Engineer: The target is a DUF4365 domain-containing protein from Flavobacteriaceae, possibly just one domain of it: MSSLIIDFLKSELKNFYLELTTKIDGREEVDFLIGDNQLYLQSIDLDTTQRSIKISKQDLGGLKDNLFVALVLIIDKEPRVVYLIPSKHLSHSDSNVFKENEVSLIPSLCNWEIKIFSNGLDELEMYTISNQIEKLR

The starting binder is a nanobody: QVQLAETGGGLVQPGGARTLSCAASESVHSFVLMGWYRQAPGKPRELVAEINLSSNTNYGDSLKGRFTISRDNAANTVNLQMNNLAPEDTALYYCNAEGIIDRILGSYWGQGTQVTVSS

Computed backbone of the complex, before any changes:
């Protein structure tokens, strides 16, 4: 599955003349580059009951202008959708998509949550590659 | 254009039961996810139940034991069986369907059907 996800992401980015490369000293299958921009790759399998992902704040690090979460939706056993989410958008309050979860005294359990519920899908539309492309050039 | 039509709403006494139905203008198998949301006055819209292509279901908090979502292929509907209804279940219930359009996961909404649980 993870090679299919990476190949799908590469193919989708190539349609916009963007090249996905590996990050030196990055986590395998997670950390990538598009030029000077960093990607943190995540996927969600909508064939399961899962409707959100949680990204450890320790794993992601600080929110930056050049850091994006690449979220790939798996539907009917295939990667089908890519969202490119600026990491600074993860902290947006009053969202149907983004939630900050703090776990007192356990920093490793503190996370940014991305929800894929029907009431947030219009909000997610801004994160298509075409809508985010200007930030990546 | 996708059209969704809800039926089955109305007035229900506490402890009663009701089945909501959502008819779609497309086959119910054309959507990757179909479900029900509800909104009570002055409250945000919340998930009630959803069912995906693999027939896996997801329910809103504390609703799973009383509410059941299912597909009815013969009727081309997605149904919500609601049991043991209480006044806090009073809301406008919306059918929702999700599909892929131009590499985007998009959603379609019905107009809603009112369920009122009154003493």
């Amino acid at each position: 599955m993870s090679s299919l996800i990476i190949d799908f992401l590469k193919s989708e980015l190539k349609n916009f003349y963007l090249e996905l490369t590996t990050k030196i000293d990055g986590r395998e299958e997670v950390d990538f580059l598009i030029g000077d921009n960093q990607l943190y790759l995540q996927s969600i399998d909508l064939d399961t009951t899962q409707r959100s992902i949680k990204i450890s704040k320790q794993d992601l690090g600080g929110l930056k202008d050049n850091l994006f979460v690449a979220l790939v939706l798996i539907i009917d056993k295939e990667p089908r959708v890519v969202y490119l989410i600026p990491s600074k958008h993860l902290s947006h309050s009053d969202s149907n998509v983004f939630k900050e979860n703090e776990v007192s005294l356990i920093p490793s359990l503190c996370n940014w949550e991305i929800k894929i519920f029907s009431n947030g899908l219009d909000e997610l539309e801004m994160y298509t590659i075409s809508n985010q492309i200007e930030k990546l050039r | 254009q996708v059209q969704l039509a809800e039926t089955g709403g109305g007035l229900v006494q506490p402890g009663g039961a009701r089945t909501l139905s959502c008819a779609a203008s497309e086959s119910v198998h054309s959507f990757v996810l179909m479900g029900w949301y509800r909104q009570a006055p002055g409250k945000p819209r919340e998930l009630v139940a959803e069912i995906n292509l693999s027939s896996n279901t997801n329910y809103g908090d504390s609703l799973k034991g009383r509410f059941t979502i299912s597909r009815d292929n013969a009727a081309n509907t997605v149904n919500l069986q609601m049991n043991n209804l209480a006044p806090e279940d009073t809301a406008l219930y919306y059918c929702n369907a999700e599909g892929i359009i131009d590499r985007i996961l998009g959603s379609y909404w019905g107009q809603g059907t009112q369920v009122t649980v009154s003493s």

How does it sit?

Analyst: The structures and outcomes here all come from computation, with no affinity measured. Numbering runs sequentially along each chain, not by an antibody scheme.

The binder's Tyr37, Asn96 and Glu98 hydrogen-bond to target Ser118. In CDR2, Glu50 forms a salt bridge with target Arg51, while Asn52 and Asn56 bond to the backbone of a target loop, Leu46 to Thr48. In CDR3, Ile100 and Leu105 make hydrophobic contacts, and Arg103 pairs with target Glu12. Each variant is compared with the template, the best design so far.

Engineer: What happens with lysine in place of the binder's Asn52 and tyrosine in place of Ile100?

Analyst: That variant ranks lower. Asn52 holds the target loop's backbone, and Ile100 rests against target Ile75 and Arg80. The variant cannot be placed reliably, so its contacts are unknown, and neither edit can be blamed alone.

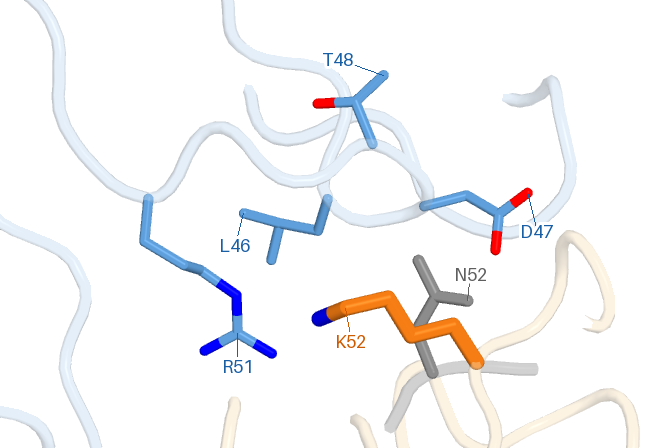
Lysine in place of Asn52, with the old side chain gray, the new one orange, and target Leu46, Asp47, Thr48 and Arg51 blue. The close-ups each come from a single predicted structure, whose polar contacts are dashed; the text follows the consensus of the predictions, so the two can differ.

Engineer: And tyrosine in place of Leu105, in CDR3?

Analyst: It is predicted to bind worse. Leucine nestles against target Leu73 and Leu121. A larger ring with a polar tip may suit that greasy patch poorly, though there is no dependable pose to confirm it.

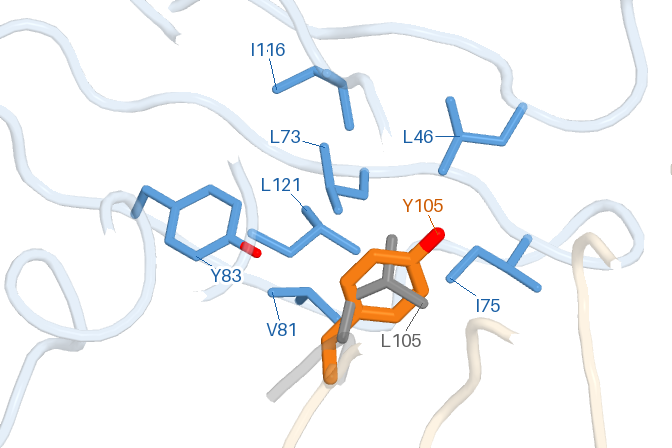
Tyrosine in place of Leu105, with target residues including Leu73, Val81, Tyr83 and Leu121.

Engineer: Next door, what about aspartate in place of Gly106?

Analyst: The edit is predicted to be tolerated, ranking about level, and the template stays. Glycine only grazes target Leu121. Aspartate brings a negative charge near target Glu125, apparently at little cost.

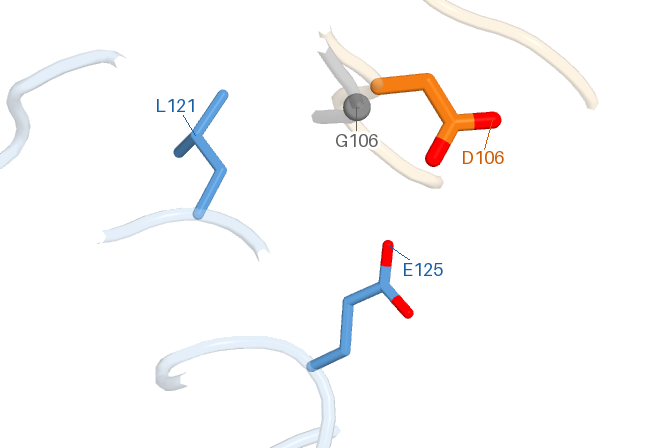
Aspartate in place of Gly106, with target Leu121 and Glu125.

Engineer: How does tyrosine in place of Arg103, also in CDR3, fare?

Analyst: It is expected to hurt. Arginine lies against target Glu12 and forms a salt bridge that neutral tyrosine cannot make. That loss is a plausible cause, but the variant's placement is uncertain.

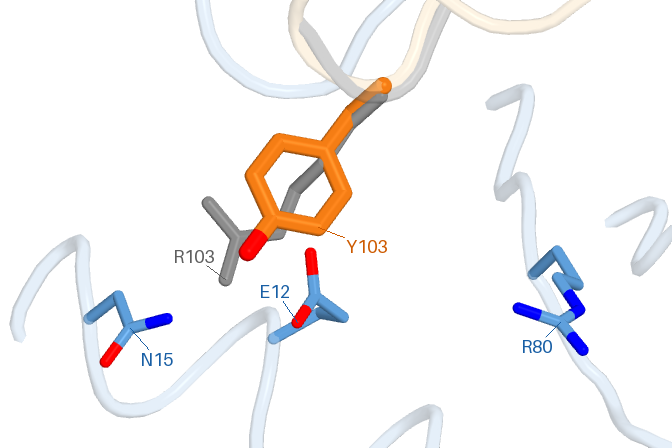
Tyrosine in place of Arg103, with target Glu12, Asn15 and Arg80.

Engineer: What about threonine in place of the neighbouring Ile104?

Analyst: This ranks far higher and becomes the template. Isoleucine leans on target Glu125 and Thr128, whereas threonine meets target Tyr83 and hydrogen-bonds to it. The backbone of binder Leu105 also gains a bond to Tyr83, and binder Ile100 reaches target Val81. The smaller, polar side chain seems to let CDR3 settle differently, outweighing some lost packing at target Asn119 and Glu12.

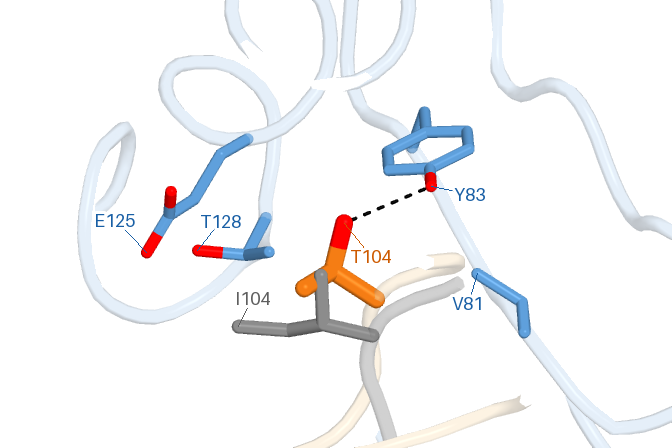
Threonine in place of Ile104, with target Val81, Tyr83, Glu125 and Thr128.

Engineer: And aspartate in place of Glu98, earlier in CDR3?

Analyst: The variant is predicted to bind far better, so the edit is carried forward. Both acids bond to target Ser118 and touch Leu121, and binder Tyr37 regains contact with target Asn119. The shorter acid may fit more comfortably, but such similar contacts hardly explain so large a gain.

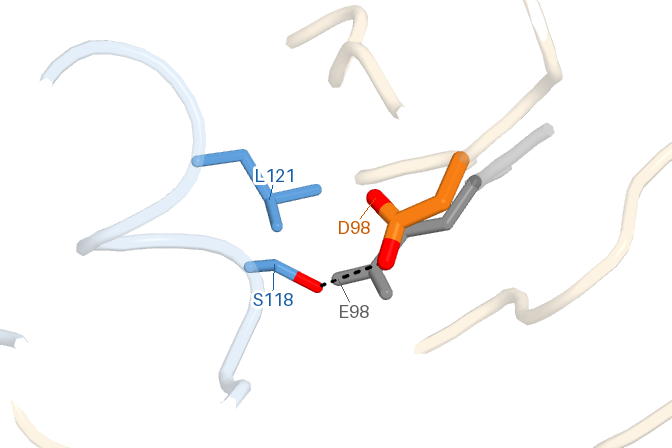
Aspartate in place of Glu98, with target Ser118 and Leu121.

Engineer: Suppose CDR3 has asparagine in place of Asp98 and isoleucine in place of Leu105.

Analyst: Together they are expected to hurt. Asparagine keeps the hydrogen bond to target Ser118 but loses the packing against it. Isoleucine retains leucine's contacts with target Leu73, Leu121 and Tyr83. The missing charge or the altered branching could be responsible.

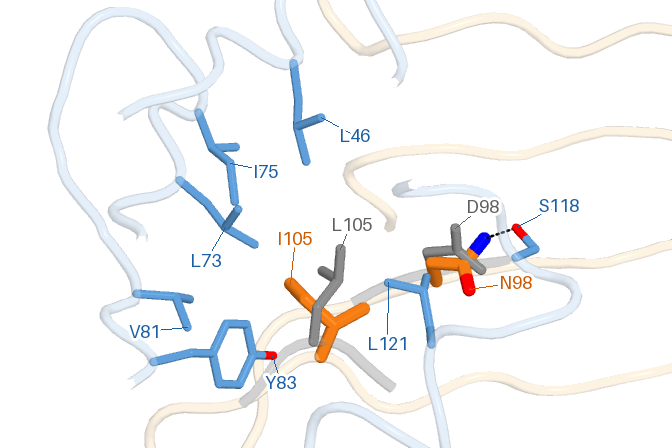
Isoleucine in place of Leu105 and asparagine in place of Asp98, with target residues including Leu73, Tyr83, Ser118 and Leu121.

Engineer: What of glutamate in place of Asp98, with valine in place of Ile100?

Analyst: That pair ranks far lower. Glutamate still bonds to target Ser118, but Tyr37 in the binder's framework loses its hold on Ser118 and Asn119. Valine keeps target Val81 while giving up Ile75 and Arg80. New contacts with target Asp76 and Glu125 evidently do not compensate. The earlier comparison of the two acids makes glutamate a suspect, although this variant cannot separate the edits.

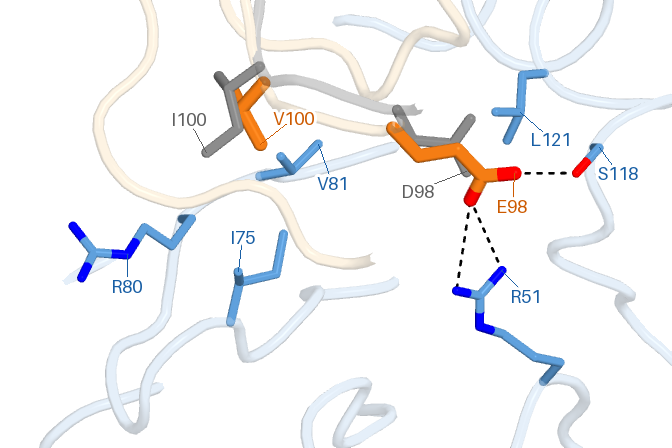
Glutamate in place of Asp98 and valine in place of Ile100, with target residues including Ile75, Arg80, Val81 and Ser118.

Engineer: Over in CDR2, what does glutamine in place of Glu50 do?

Analyst: It is predicted to be highly damaging. The salt bridge and packing with target Arg51 disappear, and glutamine merely brushes target Ser118. Framework residues Tyr37 and Leu47 also lose contact with target Asn119 and Phe117, respectively. Since glutamine is nearly the same size, the charge is probably what matters.

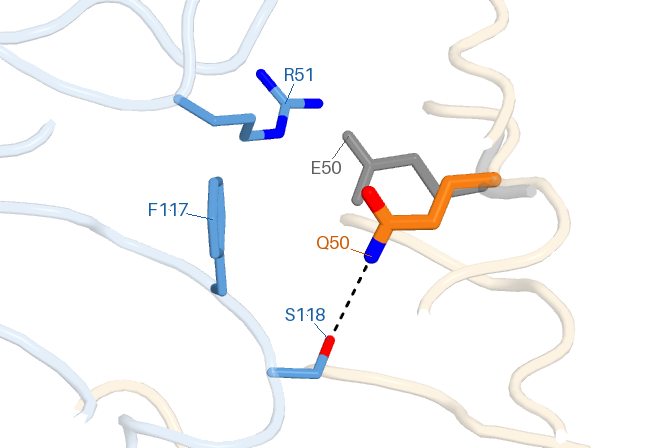
Glutamine in place of Glu50, with target Arg51, Phe117 and Ser118.

Engineer: And glycine in place of Asn96, at the base of CDR3?

Analyst: Predicted binding is far worse. Asparagine hydrogen-bonds to target Ser118, while glycine makes no lasting contact with the target. Losing that bond is the likely cause, and glycine may also loosen the backbone.

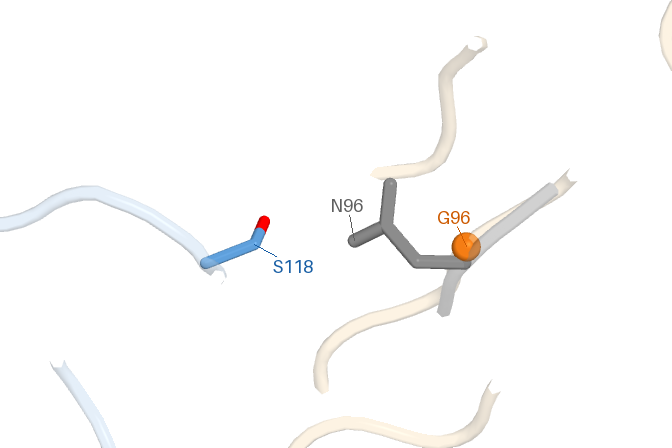
Glycine in place of Asn96, with target Ser118.

Engineer: How about phenylalanine in place of Leu105?

Analyst: It ranks lower. The ring keeps target Leu73 and Leu121 and adds Leu46 and Val81, but binder Thr104 loses its hydrogen bond to target Tyr83. Extra bulk may displace the loop, which would also fit the result for tyrosine here. Touching more of the target need not mean fitting it better.

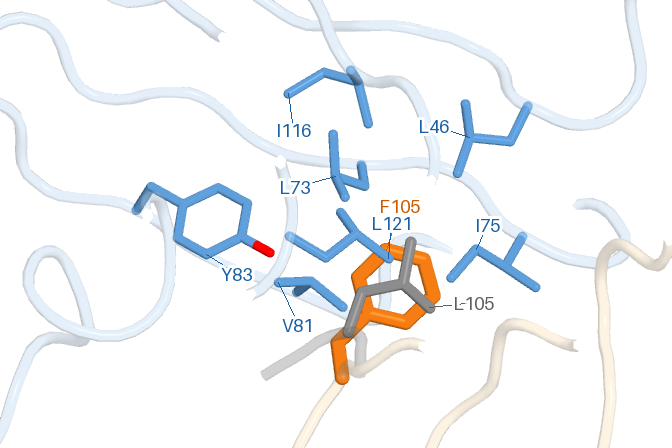
Phenylalanine in place of Leu105, with target residues including Leu46, Leu73, Val81, Tyr83 and Leu121.

Engineer: What if CDR2 has leucine in place of Asn56 and lysine in place of Asn58?

Analyst: The combination is predicted to bind worse. Asn56 bonds to the backbone of target Asp47 and rests on Thr49, whereas leucine only skims that loop. At binder position 58, lysine lies against target Arg51, which asparagine scarcely reaches. The lost bond or the meeting of two positive side chains could explain the drop.

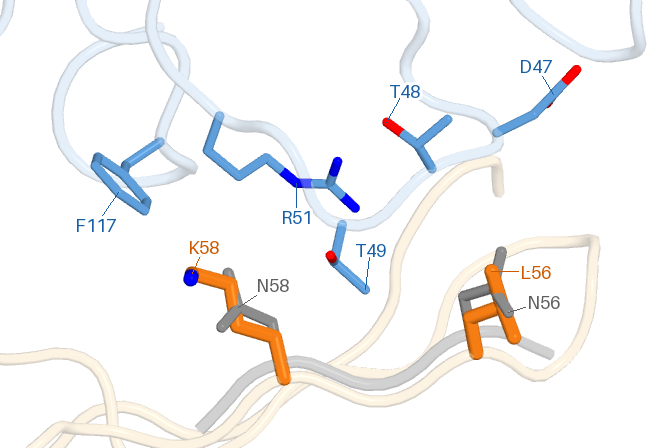
Leucine in place of Asn56 and lysine in place of Asn58, with target residues including Asp47, Thr48, Thr49 and Arg51.

Engineer: What about lysine in place of Leu53 in CDR2, with arginine in place of Gly106 in CDR3?

Analyst: The pair is predicted to be advantageous, and both edits join the template. The old residues make only glancing contact. Now Lys53 forms a salt bridge with target Asp76, and Arg106 forms one with target Glu125, which binder Thr104 also touches. Matching these acids with positive charges probably helps, though each edit's share is unknown.

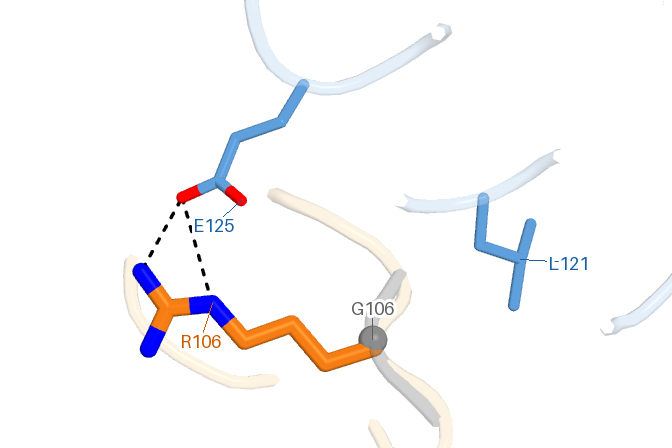
Arginine in place of Gly106, with target Leu121 and Glu125.

Engineer: And histidine in place of Asp98?

Analyst: That is expected to hurt badly. The hydrogen bond to target Ser118 goes, and contact with Leu121 becomes faint. Framework packing on target Phe117 and Asn119 is lost too, as is binder Asn52's bond to target Leu46. The site seems to prefer a short acid, consistent with the glutamate and asparagine variants.

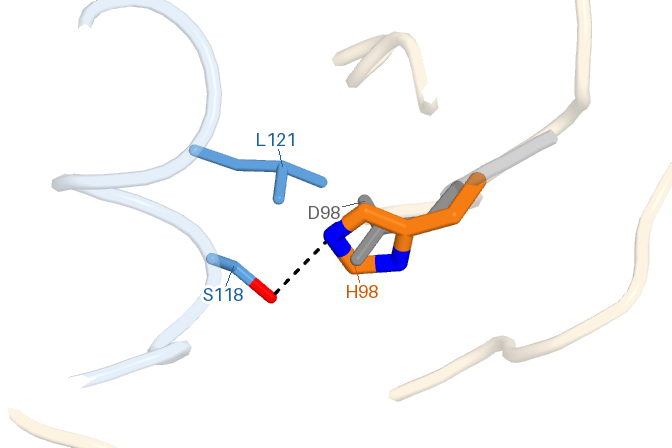
Histidine in place of Asp98, with target Ser118 and Leu121.

Engineer: What does valine in place of Ile100 do by itself?

Analyst: It ranks about the same, so the template keeps isoleucine. Valine holds target Val81 and lets go of Ile75 and Arg80, while binder Val32 in CDR1 picks up target Leu46. This suggests that glutamate at position 98 drove the earlier pair's fall, although the template has since changed.

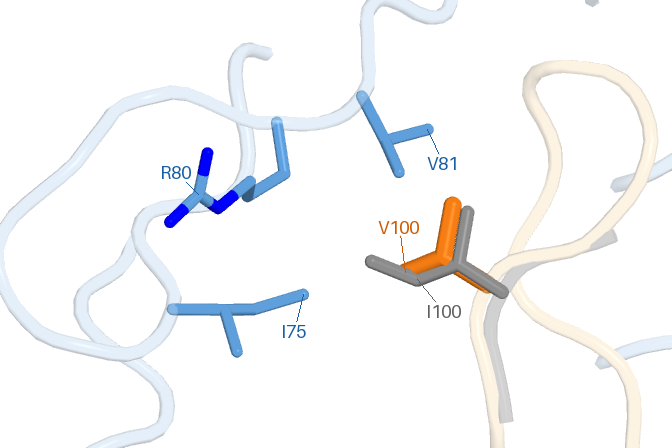
Valine in place of Ile100, with target Ile75, Arg80 and Val81.

Engineer: Which design ranks highest overall?

Analyst: The one with lysine in place of Leu53, aspartate in place of Glu98, threonine in place of Ile104 and arginine in place of Gly106. It is predicted to bind far better than the start, with a confidently modelled interface.

Its sequence is: QVQLAETGGGLVQPGGARTLSCAASESVHSFVLMGWYRQAPGKPRELVAEINKSSNTNYGDSLKGRFTISRDNAANTVNLQMNNLAPEDTALYYCNADGIIDRTLRSYWGQGTQVTVSS

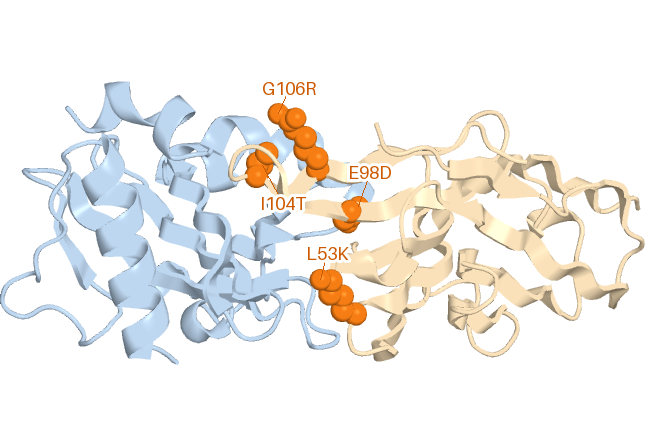
The whole final complex, with the target pale blue, the binder pale orange and the side chains that differ from the start as orange spheres.

Engineer: What does this target want from a binder?

Analyst: The predictions favor hydrogen bonds to target Ser118 from binder Tyr37, Asn96 and the short acid Asp98, plus a negative charge at position 50 facing target Arg51. In CDR3, they favor small, polar Thr104 beside target Tyr83, Leu105 on the hydrophobic patch and Arg103 opposite target Glu12, with either isoleucine or valine at 100. On the evidence of paired edits only, they also favor asparagines at 52 and 56 along the target loop, and positive charges at 53 and 106 facing target Asp76 and Glu125.

They disfavor aromatic rings at binder position 105, larger side chains at 98, glycine at 96, and giving up the salt bridges at 50 or 103.